Q: Which surface of the target does this nanobody cover? The target is a DUF1573 domain-containing protein.

Target sequence: MHGSTDTLRFGRLGSGEIAVLRFQLENTSAKPLVILSTQRSCGCISLDHDAQPLAPGQARTLEMTFDSRGEYGWQLKRMDLILSGAQKPLRIFVEADIE

Starting nanobody: QVQLVESGGGPVEAGGSLRLSCAASGRNLDRYSFAWFRQAPGKEREFLSVLYPGGDRYSIADSVKGRFTMSRDPAKITVYLQMNGLKPEDTAVYYCAAGVNGGGKGARKEERYDDWGQGTQVTVSS

A model of the two together, with the target as the first chain:
Amino acid sequence: MHGSTDTLRFGRLGSGEIAVLRFQLENTSAKPLVILSTQRSCGCISLDHDAQPLAPGQARTLEMTFDSRGEYGWQLKRMDLILSGAQKPLRIFVEADIE
Amino acid sequence: QVQLVESGGGPVEAGGSLRLSCAASGRNLDRYSFAWFRQAPGKEREFLSVLYPGGDRYSIADSVKGRFTMSRDPAKITVYLQMNGLKPEDTAVYYCAAGVNGGGKGARKEERYDDWGQGTQVTVSS
Repeated sequence: MHGSTDTLRFGRLGSGEIAVLRFQLENTSAKPLVILSTQRSCGCISLDHDAQPLAPGQARTLEMTFDSRGEYGWQLKRMDLILSGAQKPLRIFVEADIE
Repeated sequence: QVQLVESGGGPVEAGGSLRLSCAASGRNLDRYSFAWFRQAPGKEREFLSVLYPGGDRYSIADSVKGRFTMSRDPAKITVYLQMNGLKPEDTAVYYCAAGVNGGGKGARKEERYDDWGQGTQVTVSS
């Protein structure tokens, strides 16, 4: 897991928009990687994922969704991915500036 | 200047699906946002969605949340609007638009888009 994917920047959004950002999750370990669950700081963010293992060296495109209804100003949210074989969750921050 | 051609409209029964295509041509297509708008008879144009430069990020209006999604082909030549669960109130002319904008509430404003297609009709029967 690389720290360069630790913040997903949605940029400027108008309040009420449902924004989607596509990003890559790469398995840099020697074992198959499964996303077991997610924990989030806000119900306003969600991640599409399944239980299909990601083979070593492979990457998968995932979609993070930000529901900006009722949100204003600069926002920083957090999602932890609980991964198979990992001692620590993979923490992803979600940043947006809601107008 | 970008030239845009919409296709994929037509009649569809309520509950059905359509995928609209917007074929784009021009220079520096990577720098443009692409948006979908629609205009129902007697109504003003309504913002539906915008795909930002790079193609990794898009926004959908709340009114169509869960039913409409955007995508593009790998070459960034064609932008798609996938419409599911169609309702009679989705009947409209659908327009693709291109512009250079930075997001926020401005991305919803039709005057922020310089280039427009001729539109494709979607008619949803009950």

A: Mostly strands, around target residues F10, R12 and E17 to R22. Numbering each chain sequentially, binder residues D56 and Y58 in CDR2 and I60 in the framework pair backbone to backbone with target R22, V20 and I18. CDR3 reaches target R12, E17 and E99. All structures and outcomes here are computed, and no binder has been made or assayed.

Q: Taking replacements in the binder, D to G at position 56: keep or toss?

A: Toss; predicted binding worsens sharply. D56 hydrogen-bonds to target R22 through its backbone, and the variant has no reliable pose. Glycine could make that bond too, so its flexibility may be unsettling CDR2.

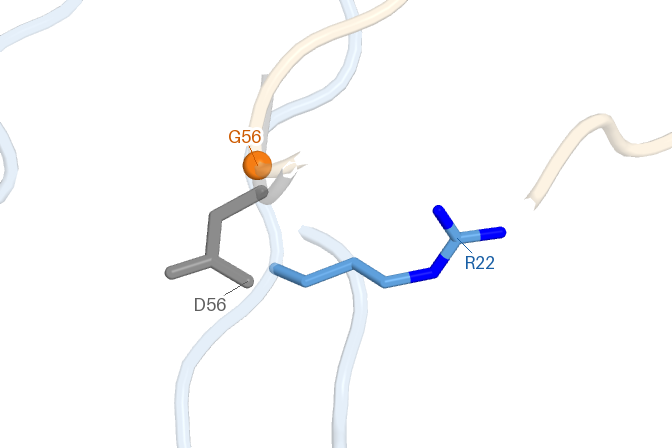
D to G at position 56 near target R22, with the old side chain gray, the new residue orange and the target blue. Only one of the repeated predictions is pictured each time, with dashes for its possible hydrogen bonds; the discussion ignores those that don't recur across predictions.

Q: Do G to D at position 102 and G to H at 103 push affinity up or down?

A: Neither direction, the prediction suggests. Both CDR3 glycines only graze target R12. H103 rests against it, but binder G104 and K105 lose their bonds to target R12 and E99, perhaps cancelling gains elsewhere. The parent sequence, meaning the best so far, stays.

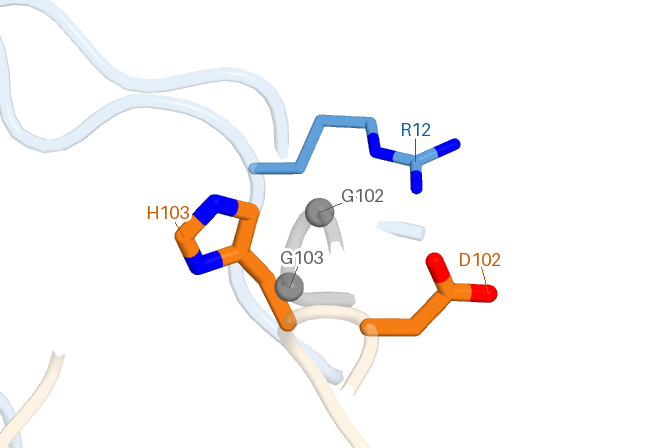
G to D at position 102 and G to H at 103, beside target R12.

Q: Does R to V at position 57 leave binding intact?

A: Yes, and predicted binding improves. R57 lies against target F10 and bonds to its backbone. Valine gives up that bond but touches both F10 and L21, a hydrophobic patch that probably prefers a nonpolar partner. Binder Y52 also gains contacts with target L13 and E17, though binder K65 loses a salt bridge. This becomes the parent sequence.

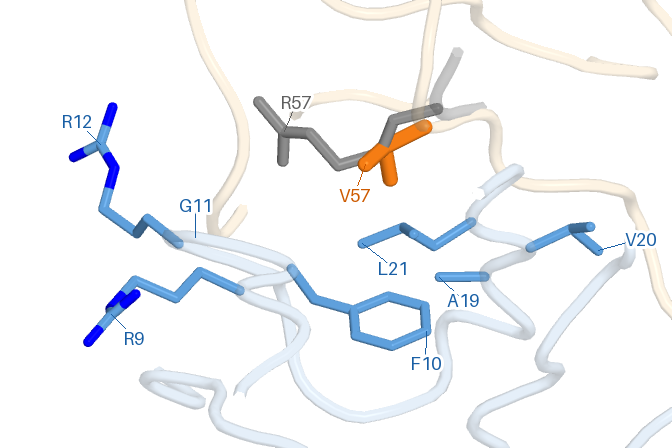
R to V at position 57, with target F10 and L21.

Q: Is Y to I at position 58 a favourable change?

A: No, it is predicted to be very unfavourable. Y58 pairs with the backbone of target V20 and lies against V20 and R22. With isoleucine no dependable pose emerges, suggesting that hydrophobicity alone cannot stand in for tyrosine.

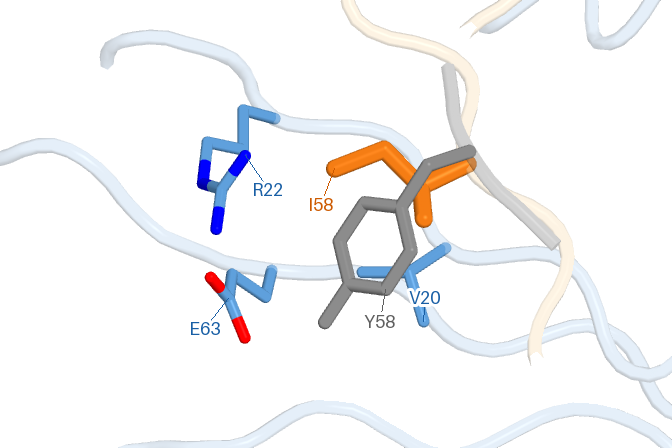
Y to I at position 58, overlaid on the parent pose near target V20 and R22.

Q: What's the effect of Y to S at position 52, D to S at 56 and G to N at 104?

A: Strongly negative, as modelled. In the parent sequence, Y52 contacts target L13 and E17, while D56 and G104 make backbone bonds to target R22 and R12. The variant cannot be placed with confidence, and no single replacement can be blamed.

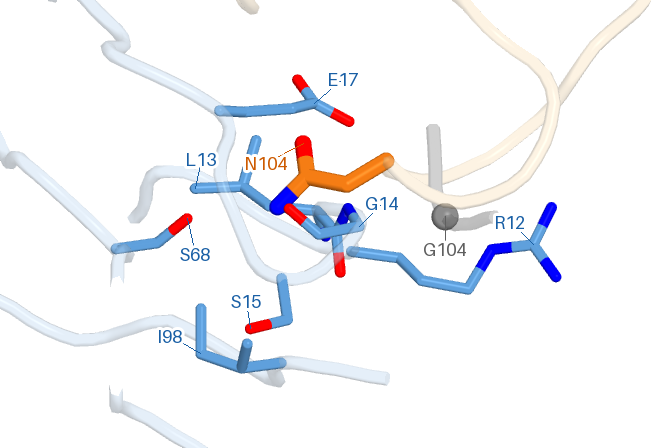
G to N at position 104, overlaid on the parent pose near target R12 and L13.

Q: Y to K at position 58, G to T at 103 and G to P at 104: keep or toss?

A: Toss; computed binding is far worse, with no convincing pose. Lysine would put a positive charge near target R22, and proline restricts the backbone where G104 bonds to target R12. Either could contribute.

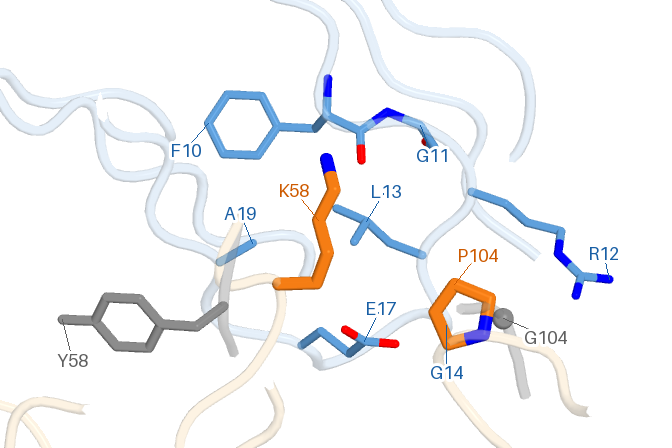
Y to K at position 58 and G to P at 104, overlaid on the parent pose with target F10, R12 and E17.

Q: Does A to R at position 107 move affinity up or down?

A: Down, by prediction. A107 only brushes target E17. Despite its complementary charge, arginine finds no lasting contact, and binder S59 loses its hydrogen bond to E17, which may explain the decline.

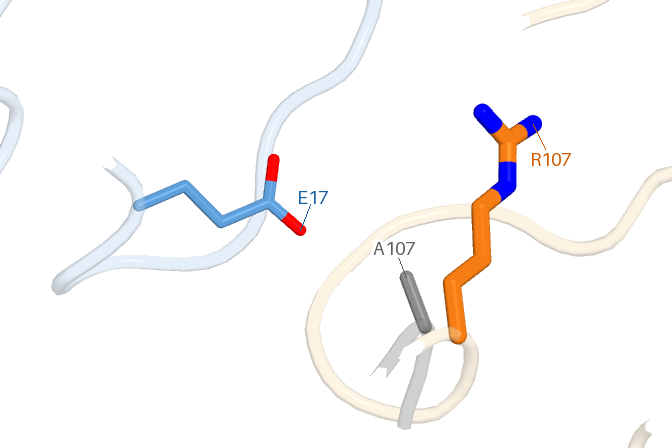
A to R at position 107, near target E17.

Q: Does binding survive D to Y at position 56, S to N at 59 and G to R at 104?

A: No, it is expected to suffer badly. The original residues hydrogen-bond to target R22, E17 and R12 respectively, and the variant has no settled pose. Larger side chains may crowd these close contacts.

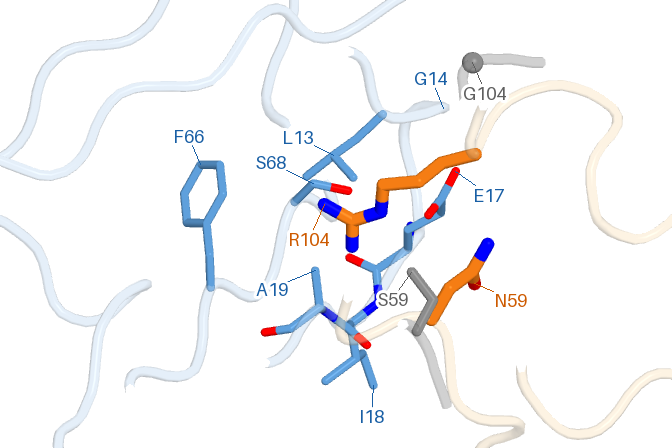
S to N at position 59 and G to R at 104, overlaid on the parent pose near target L13 and E17.

Q: Are G to R at position 102 and G to Q at 103 favourable?

A: Yes, favourable in the prediction. Where glycine hardly reaches target R12, Q103 leans on it and hydrogen-bonds to the backbones of target F10 and R12. That plausibly outweighs placing R102 near the like charge of R12, though neither replacement is seen alone. Both enter the parent sequence.

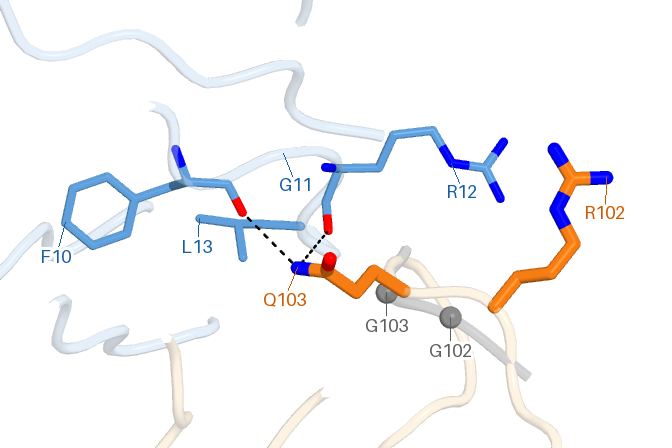
G to R at position 102 and G to Q at 103, with target F10 and R12.

Q: In brief, what's the effect of Y to F at position 58 with G to D at 104?

A: Negative, by a large predicted margin. F58 keeps the tyrosine's contacts with target V20 and R22, while D104 touches target R12 without the glycine's backbone bond. That casts suspicion on position 104, but the missing hydroxyl at 58 could also matter.

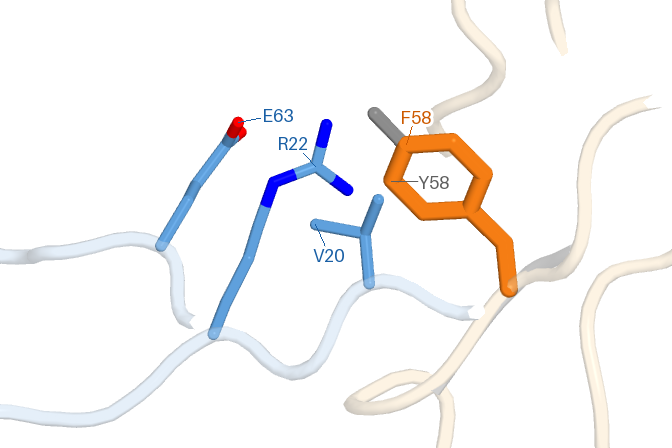
Y to F at position 58, with target V20, R22 and E63.

Q: K to R at position 109: keep or toss?

A: Either; predicted binding is about the same. Neither side chain at this CDR3 position has a stable contact with the target, and the charge is conserved. The parent sequence keeps lysine.

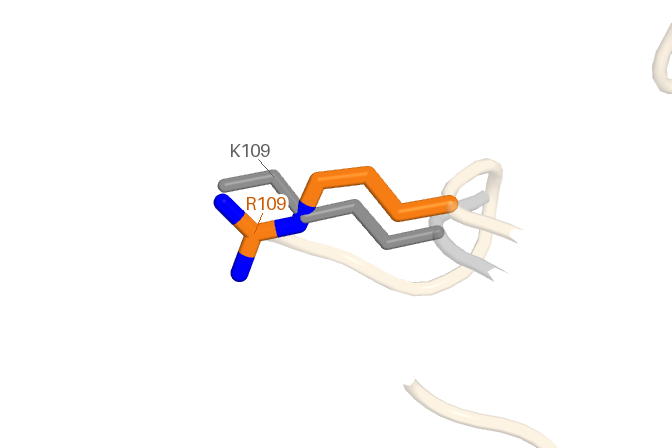
K to R at position 109, with no target residue close enough to show.

Q: Do D to I at position 56 and Y to L at 58 push affinity up or down?

A: Far down, as computed. Both positions pair with the target strand carrying V20 and R22, and the variant lacks a trustworthy pose. This agrees with the earlier single replacements at each site.

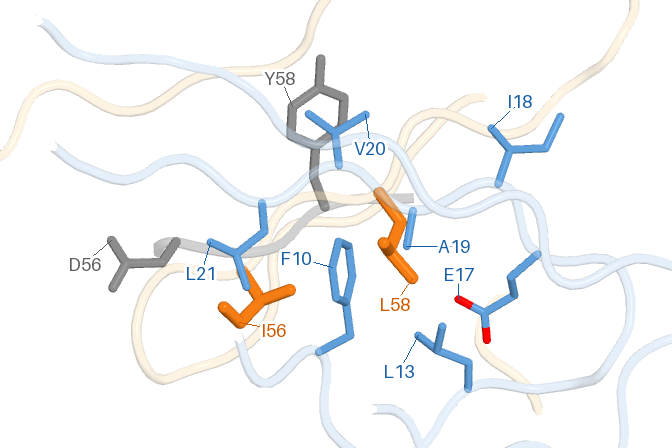
D to I at position 56 and Y to L at 58, overlaid on the parent pose near target V20 and L21.

Q: Does Y to Q at position 58 leave binding intact?

A: No, it severely impairs modelled binding, and the pose becomes uncertain. Glutamine can form hydrogen bonds, but probably cannot cover target V20 and R22 as a broad ring does.

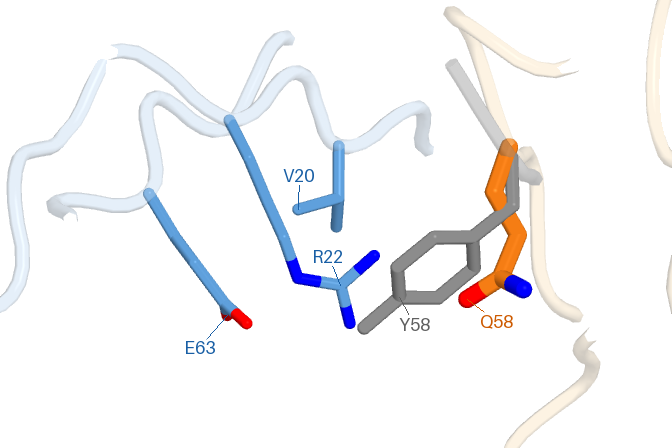
Y to Q at position 58, with target V20, R22 and E63.

Q: Is Y to R at position 52 favourable?

A: No, the prediction is highly unfavourable. Y52 hydrogen-bonds to target E17, and arginine yields no reliable pose despite being opposite in charge to E17. The tyrosine's shape may matter more than charge.

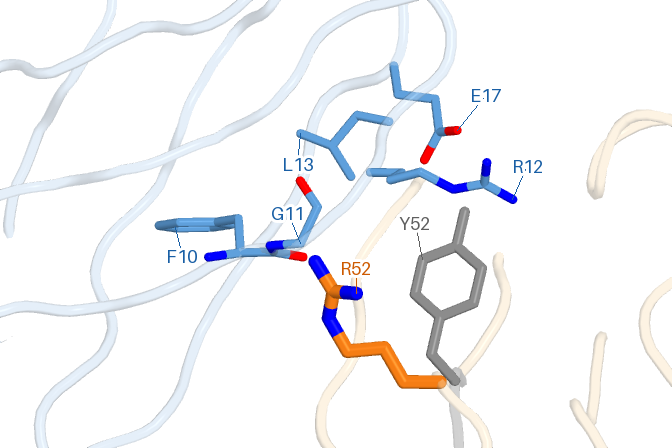
Y to R at position 52, overlaid on the parent pose near target R12, L13 and E17.

Q: What's the effect of Y to E at position 52, D to F at 56 and K to Y at 105?

A: Heavily negative for predicted binding. The parent residues bond to target E17, R22 and E99 respectively, whereas the variant has no clear placement. Glutamate might repel E17, but the three effects cannot be separated.

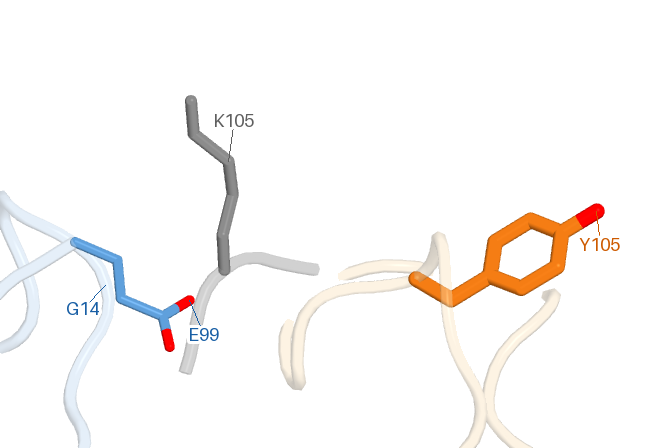
K to Y at position 105, overlaid on the parent pose near target G14 and E99.

Q: Y to K at position 52, S to R at 59 and R to F at 108: keep or toss?

A: Toss; expected binding falls steeply, with no credible pose. Y52 and S59 both hydrogen-bond to target E17, which R108 only skims. Long, positive side chains may not fit that arrangement.

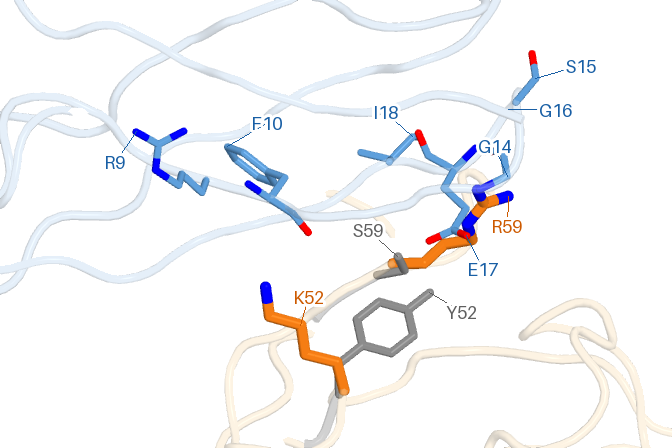
Y to K at position 52 and S to R at 59, overlaid on the parent pose near target F10 and E17.

Q: Do V to I at position 57, K to R at 105 and R to L at 108 send affinity up or down?

A: Up, by prediction. I57 retains contact with target F10 and L21 and may fill that patch better. L108 settles against target E17, as binder S59 does again. The backbone bonds from binder positions 104 and 105 to target R12 and E99 are lost. The gain belongs to the three replacements together, and all are carried forward.

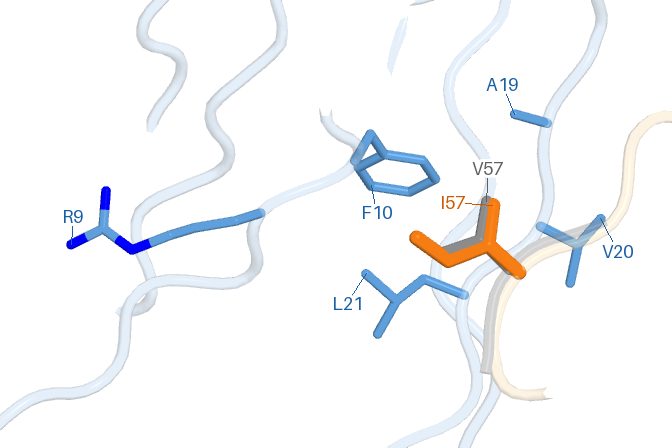
V to I at position 57, with target F10 and L21.

Q: Which design is best overall?

A: That variant, which is predicted to bind far better than the start and has a confidently modelled interface. It carries I57, R102, Q103, R105 and L108.

Final sequence: QVQLVESGGGPVEAGGSLRLSCAASGRNLDRYSFAWFRQAPGKEREFLSVLYPGGDIYSIADSVKGRFTMSRDPAKITVYLQMNGLKPEDTAVYYCAAGVNRQGRGALKEERYDDWGQGTQVTVSS

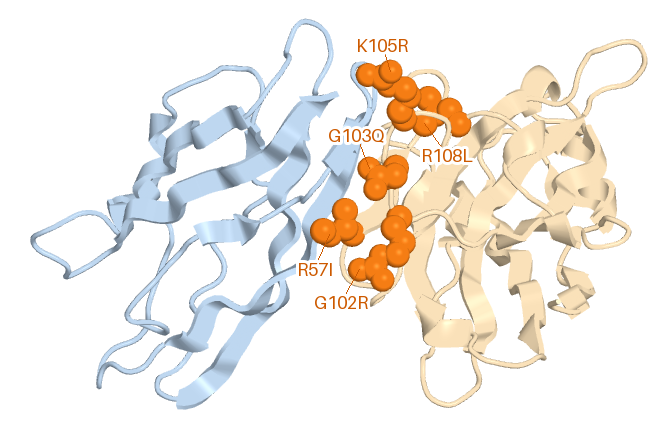
The final complex, with the target pale blue, the binder pale orange and side chains that differ from the start as orange spheres.

Q: What does this target want from a binder?

A: The predictions favour backbone pairing of binder D56, Y58 and I60 along target I18 to R22, with a branched hydrophobic residue at 57 against target F10 and L21. Target E17 takes hydrogen bonds from binder Y52 and S59, and target R69 forms a salt bridge with binder D62. In CDR3, they favour glutamine at 103 against target R12 and leucine at 108 against E17, though each is supported only in combination.

They argue against replacing binder Y52, D56 or Y58, and against arginine at 107. Keeping S59 and G104 small also looks prudent, although every variant that alters them changes another sensitive position too.